# Shaping a helical minibinder against a PCRF domain-containing protein

The site considered here, on a PCRF domain-containing protein from Sphingomonadales, is a largely helical surface where leucines lie among charged side chains and a short polar loop. A binder must cover the nonpolar groups while paying for any water it strips from the polar ones. All structures and binding effects described here come from computation, and none is measured.

Target sequence: MTNQATTTRRSKWNSALATYTDLSQKLAQAQGPEAEALERAVAAQQDELLDLSSPTLAAVRIKLEVLWEAELDGFDQASEEKRLILEDLSDLGAELGELLV

Starting minibinder, 78 residues: SEDETFEELMDFLEELAEKGNEKIAIFLKKFKKLMKALIDLIEDDEEDEDAIEIFQALPYQFYDKFKEIKEKIKAKQS

Structure prediction before any mutation:
């Protein structure tokens, strides 16, 4: 049974993620002073996302992707370990879903 | 319905795996692998407090789902 607190957490998370996505897309197209302002806005929104309670395992995975963004394309062992953790987390979420069907 | 601990829910799932529930056995193997990988990462990366905080929240995400699994299984036994 979904209760009001769970619905509110999901709504807060979805809204914050949409804002983060929008700001990130704008930053990708921006230059000069606008890009500098958007960089600060993206950083602030990242902090907001990380501070919110995660409503789902998918939100936890997204938080790690956001936190590790600069590292996930690296060639070193730590980058590989982080990518493997994200893959294992996604796989485990799928397995968990199968158990609940 | 009770104040079950995460360890009590894990014991329930472990017992099901020992009694032959293959799906739960496979899931628990993957779960333990992930938890070990996260622990090893935390031990190697002392500076990442945000990652540690996210990792510390993971048991709560699994707790809710493990509780749902237990309730589903108990409903079938009733």
């Amino acid at each position: 049974m979904t209760n009001q607190a769970t619905t509110t957490r999901r709504s807060k998370w979805n809204s914050a993620l949409a804002t983060y996505t929008d700001l990130s897309q704008k930053l990708a197209q921006a230059q000069g002073p606008e890009a500098e302002a958007l960089e600060r806005a993206v950083a602030a929104q990242q902090d907001e996302l990380l501070d919110l309670s995660s409503p789902t395992l998918a939100a936890v995975r997204i938080k790690l992707e956001v936190l590790w963004e600069a590292e996930l394309d690296g060639f070193d062992q730590a980058s590989e370990e982080k990518r493997l953790i994200l893959e294992d987390l996604s796989d485990l979420g799928a397995e968990l879903g199968e158990l609940l069907v | 319905s009770e104040d079950e601990t995460f360890e009590e829910l894990m014991d329930f799932l472990e017992e099901l795996a020992e009694k032959g529930n293959e799906k739960i056995a496979i899931f628990l193997k993957k779960f333990k692998k992930l938890m070990k990988a996260l622990i090893d990462l935390i031990e190697d990366d002392e500076e990442d407090e945000d990652a540690i905080e996210i990792f510390q929240a993971l048991p709560y995400q699994f707790y809710d789902k493990f509780k749902e699994i237990k309730e589903k299984i108990k409903a079938k036994q009733s």

The binder meets the target mainly through helices 2 and 3. Each step alters the running best, initially the starting design, and its changes are kept only if the variant scores above it.

## Helix 3 and the neighbouring face of helix 2

The first step makes I54→M in binder helix 3, where isoleucine rests against target K63 and L64. The variant scores below the starting design. Methionine keeps both contacts and reaches target L67, so the cost may lie in ordering a more flexible side chain.

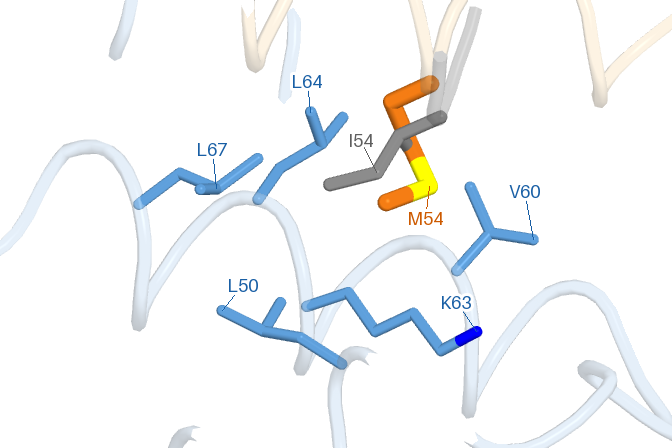
I54→M beside target K63, L64 and L67, with the old side chain gray, the new one orange and target residues blue. Throughout, dashed lines are the polar contacts of just the one model drawn; the text counts only contacts that most of the models share.

The next step combines K30→L in helix 2 with D50→K, L58→A and K65→L in helix 3. Binder K30 forms salt bridges with target D91 and E95, while the other three touch target L67, V60 and the L96/L100 pair, respectively. A weaker binder is expected. The new lysine pairs with target D51, but position 30 gives up its salt bridges and alanine falls short of V60. No single change can be blamed.

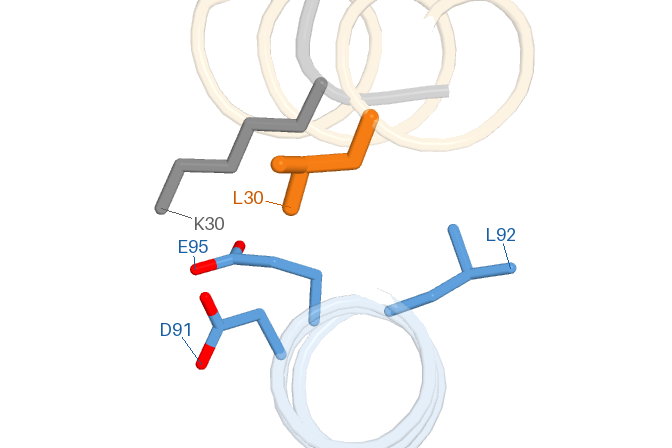
K30→L beside target D91, L92 and E95.

Late in helix 3, E68→G removes a side chain that leans on target L100. The variant scores level with the running best and is not kept. Glycine only grazes L100, which suggests that the glutamate's contact contributes little.

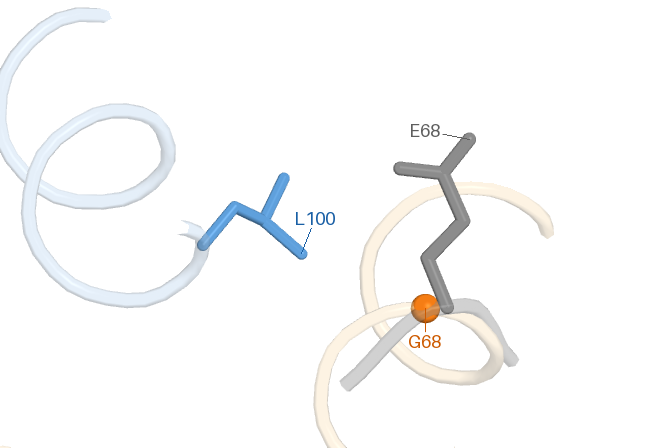
E68→G beside target L100.

With I54→H, a polar ring replaces the isoleucine lying on target K63 and L64. This design scores far below the running best. Histidine leaves both residues for target L50 and L67, probably because its shape and polarity fit this nonpolar patch poorly.

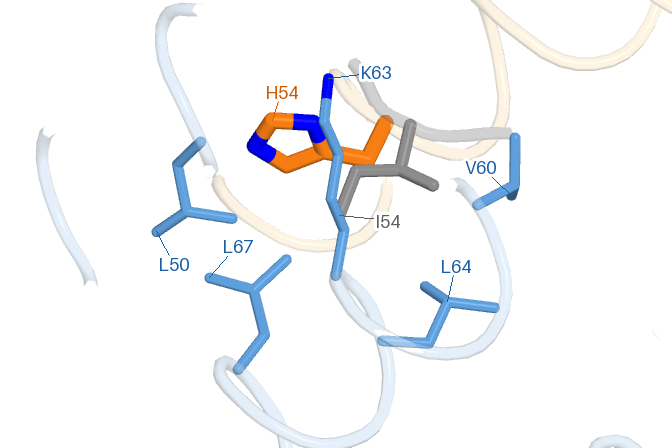
I54→H among target L50, K63, L64 and L67.

F27→K, D48→N, Q61→N and E68→H come together. Binder F27, in helix 2, covers target L92, E95, L96 and L99, and the binder's loop residue D48 hydrogen-bonds to target W68. Binder Q61 meets target S54, T56 and V60, and E68 meets target L100. The variant is expected to be a much weaker binder, and it cannot be placed reliably on the target. Putting a charge among leucines at position 27 is a plausible cause, though it is not tested alone.

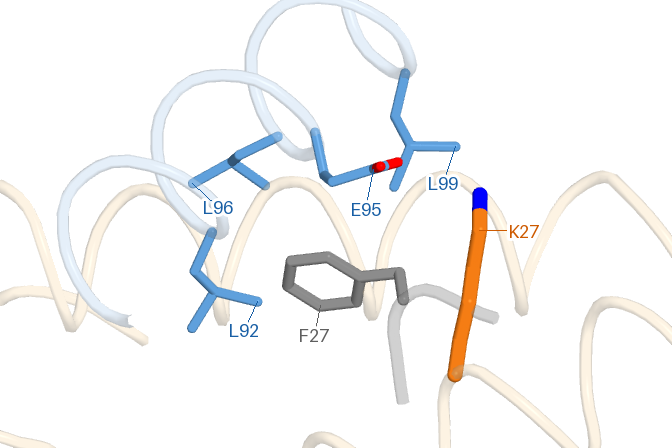
F27→K near target L92, E95, L96 and L99, with the variant laid onto the earlier design's pose.

Another step joins L38→Q in helix 2, D48→N in the loop, and L58→V and F62→Y in helix 3. The first three original residues contact target I85, W68 and V60, respectively, and the phenylalanine lies among target L57, L92 and L96. The combination scores below the running best. Valine and tyrosine retain their predecessors' partners, whereas glutamine leaves I85 and asparagine loses the hydrogen bond. These losses may matter, as may a hydroxyl among leucines.

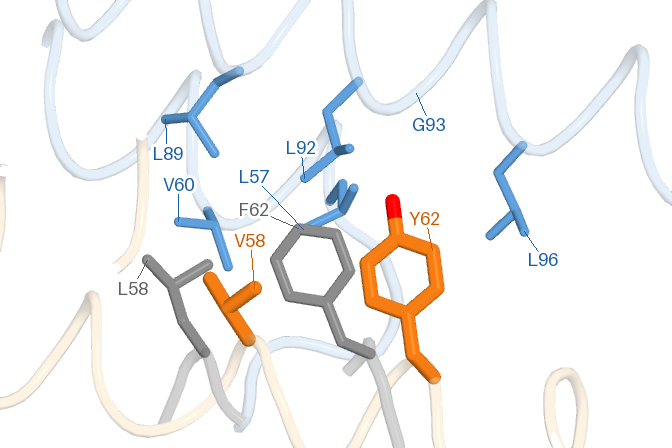
F62→Y and L58→V near target L57, V60, L92 and L96.

## The polar margins

A57→D puts a carboxylate on helix 3, where alanine has no lasting contact with the target. The variant scores above the starting design and becomes the running best. Aspartate hydrogen-bonds to target S54 and forms a salt bridge with target K63, while binder I54 extends its packing to target L67. The gain likely comes from giving two polar target groups a partner without sacrificing nonpolar contact.

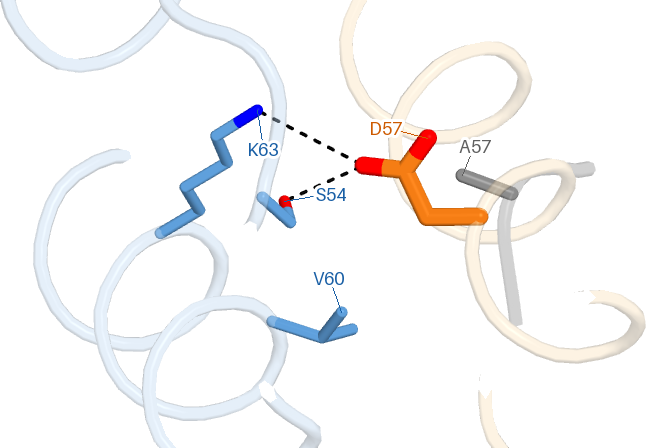
A57→D beside target S54, V60 and K63.

At the end of helix 2, D44→K reverses the charge of a residue with no stable target contact in the running best. Predicted binding is about unchanged, so aspartate stays. Lysine does form a salt bridge with target E81, but competition from water may leave that pair worth little.

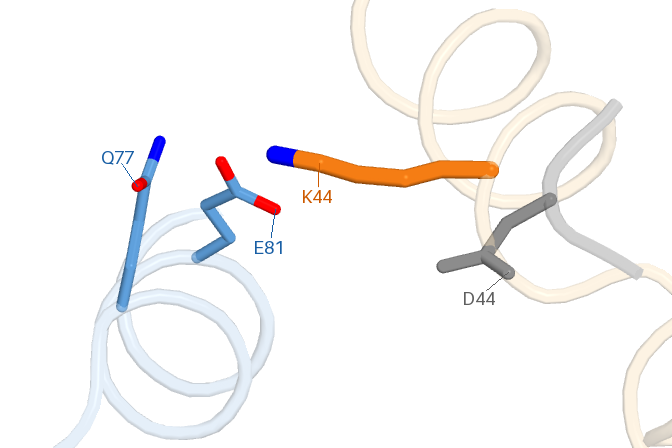
D44→K near target Q77 and E81.

## The nonpolar face and its flanks

F66→W enlarges a helix 3 ring that only brushes target L96. The design scores far below the running best. Tryptophan finds no steady partner on the target, and binder L58 and K72 lose their packing against target V60 and L100. The larger ring may disturb how the binder's helices sit together.

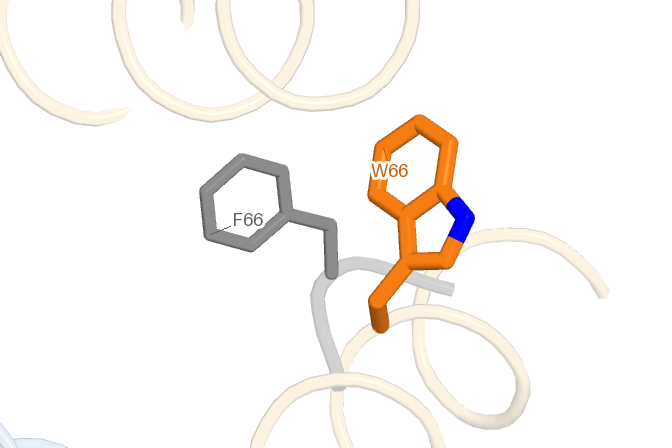
F66→W, with the old binder laid onto the new pose and no target residue close enough to draw.

The following step makes L34→M, D50→N, I54→L and D57→S. Binder L34, in helix 2, touches target L89, and D50 touches target L67. Binder I54 spans target K63, L64 and L67, and D57 engages target S54 and K63. Much weaker binding is expected. Methionine and asparagine broaden their contacts and leucine trades L67 for target V60, but serine keeps none of the aspartate's interactions, and binder F55 leaves target L64 and W68. Either loss could contribute.

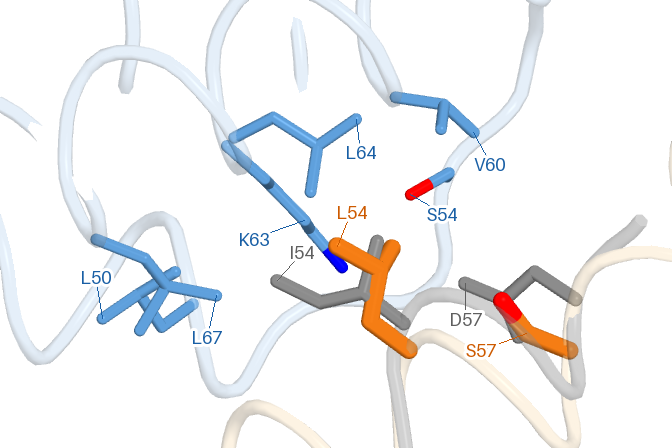
I54→L and D57→S near target S54, V60, K63, L64 and L67.

F66→Y adds just a hydroxyl to the ring that skims target L96. It scores far below the running best. Tyrosine makes no lasting target contact, and binder F55 parts from target W68. Direct contacts explain little here, but both replacements suggest that phenylalanine fits a tight, nonpolar space within the binder.

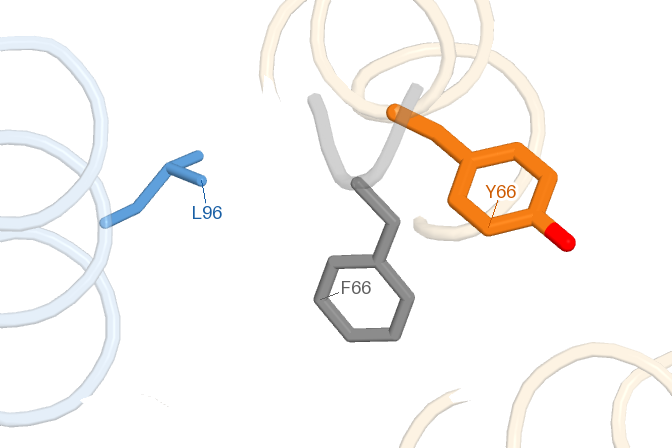
F66→Y near target L96.

On helix 2, K33→E reverses a charge in glancing contact with target D88. The two designs score about alike, and lysine is retained. Glutamate also makes only marginal contact with D88, perhaps too little for its charge to matter.

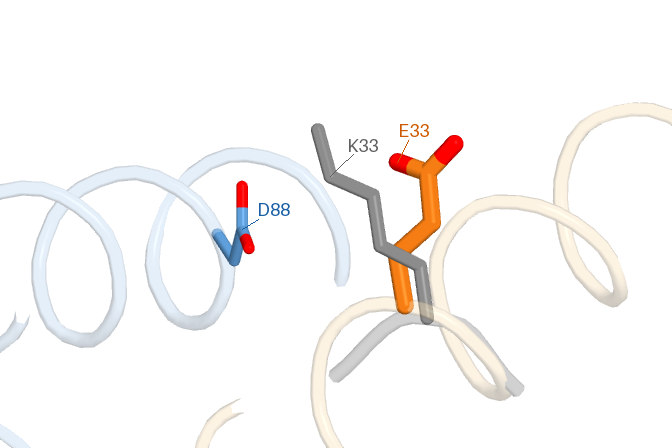
K33→E beside target D88.

K65→F replaces a helix 3 lysine that lies along target L96 and L100. The variant is expected to be a weaker binder. The ring keeps L96 but turns toward target P55, T56 and L57, while binder D57 loses its hydrogen bond and salt bridge. The new packing seems to come at the expense of that polar anchor.

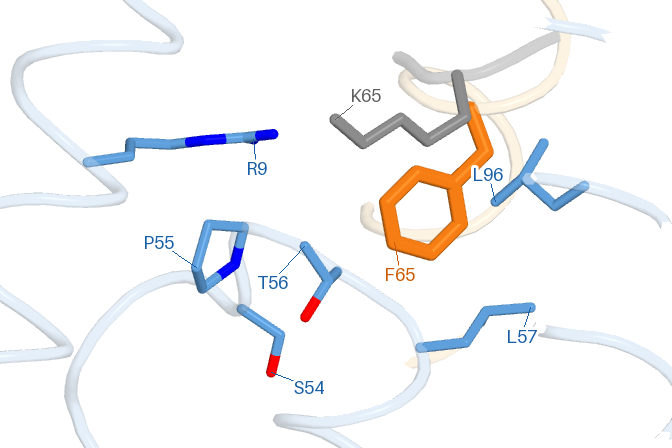
K65→F near target P55, T56, L57 and L96, with the old binder laid onto the new pose.

Earlier in helix 3, F55→K exchanges the ring that contacts target L64 and W68 for a charged chain. This scores below the running best. Lysine holds neither contact, consistent with a leucine and tryptophan patch preferring a broad nonpolar partner.

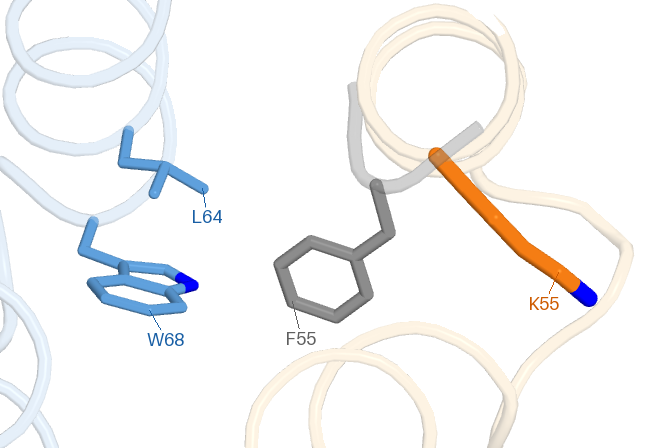
F55→K beside target L64 and W68.

I69→L moves the branch point of a helix 3 side chain set against target L99 and L100. Little difference in binding is expected, and isoleucine remains. Leucine touches the same pair, so this position appears tolerant of a modest change in shape.

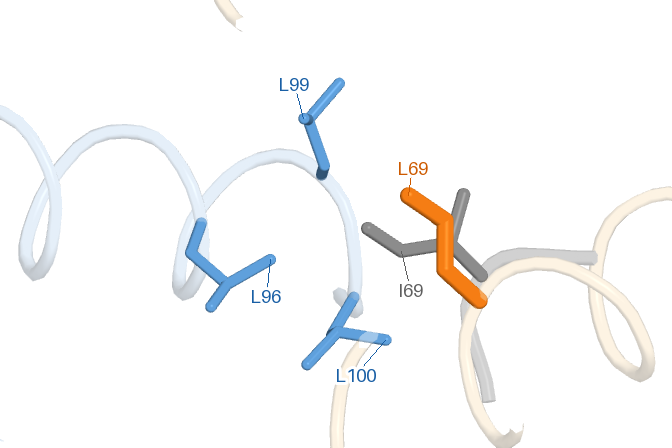
I69→L near target L96, L99 and L100.

F62→V shrinks the helix 3 residue nestled among target L57, L92 and L96. A far weaker binder is predicted. Valine holds none of the three, presumably because it is too short to bridge the target's helices, however hydrophobic it is.

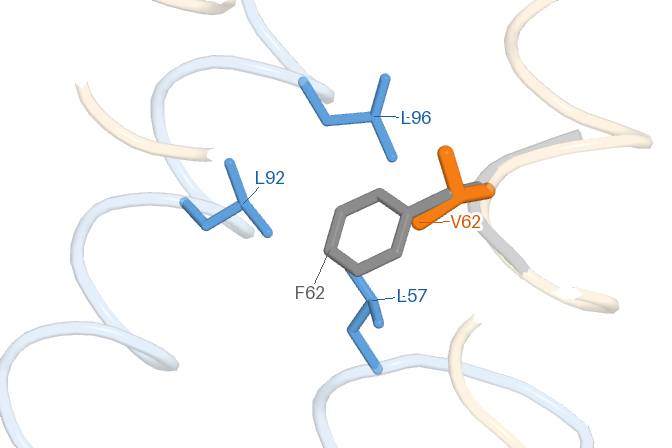
F62→V beside target L57, L92 and L96.

## The target's S54 loop and D88 helix

Q61→V alters a helix 3 glutamine that now hydrogen-bonds to the backbone of target S54 and L57 and rests on target T56 and L57. The variant scores above the running best and replaces it. Valine keeps the packing without the hydrogen bonds, and binder D64 gains a salt bridge with target R9. A compact nonpolar group may be cheaper to bury here than a flexible amide.

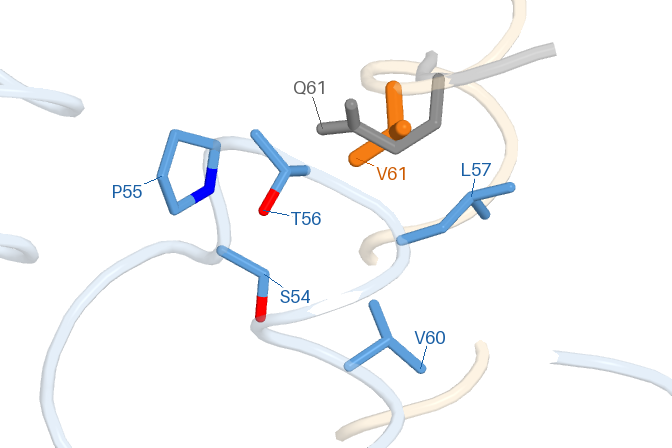
Q61→V beside target S54, T56 and L57.

L34→F and A37→R in helix 2 then accompany D48→N in the loop and Y60→R in helix 3. Beforehand, the leucine touches target L89, the alanine grazes target I85 and D88, the aspartate skims target L67, W68 and K82, and the tyrosine has no steady target partner. The result is expected to be a stronger binder, and all four changes are kept.

Binder F34 covers target D88, L89 and L92, while R37 lies along target L84 and I85 and pairs with D88 in place of binder K33. Binder R60 hydrogen-bonds to the backbone of target S54, although it approaches the like charge of target R9, whose salt bridge with binder D64 is lost. Binder N48 has no regular target contact. Fuller coverage by helix 2 is a likely benefit, but the credit cannot be divided.

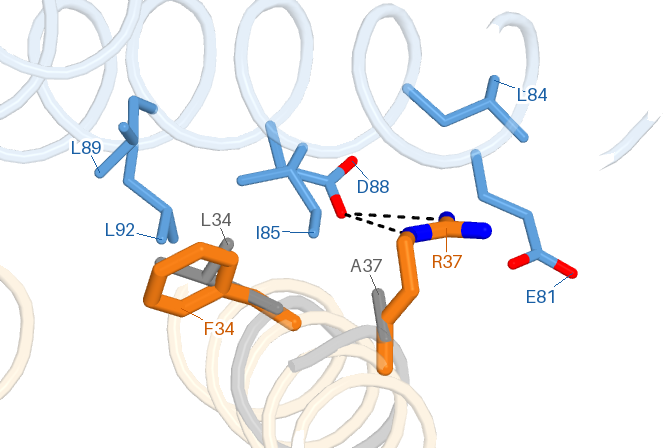
L34→F and A37→R beside target L84, I85, D88, L89 and L92.

## The interface as a whole

The best design carries L34→F, A37→R, D48→N, A57→D, Y60→R and Q61→V. It scores far above the starting design, and its interface is predicted with confidence.

Final sequence: SEDETFEELMDFLEELAEKGNEKIAIFLKKFKKFMKRLIDLIEDDEENEDAIEIFQDLPRVFYDKFKEIKEKIKAKQS

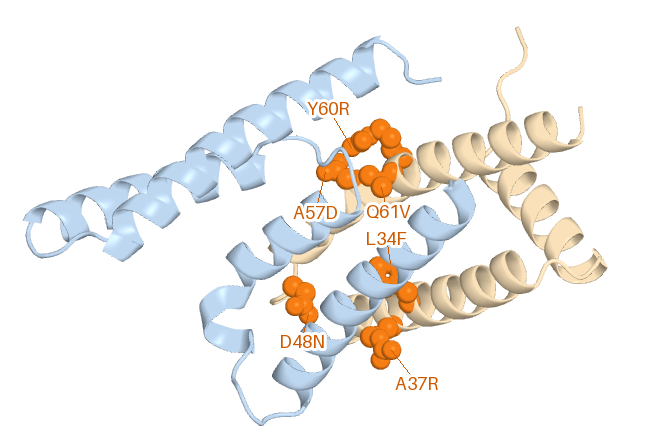
The final complex, with the target pale blue, the binder pale orange and side chains that differ from the start as orange spheres.

The predictions favor a nonpolar core of well-matched shapes. On the binder, this means isoleucine at 54 against target L64 and L67, phenylalanine at 55 against target W68, and a large ring at 62 between target L57, L92 and L96. Binder F27 and F34 extend this surface, though their value is not isolated, and F66 appears to support it indirectly.

Around the core, they favor aspartate at binder position 57 for target S54 and K63, and a compact valine at 61 for target T56 and L57. Arginines at 37 and 60 are supported only as part of a group, while positions 33, 44, 68 and 69 tolerate the single changes tried. The changes to avoid are polar or charged groups in the core, a small residue at 62, a larger or more polar ring at 66, and added packing that displaces binder D57 from its partners.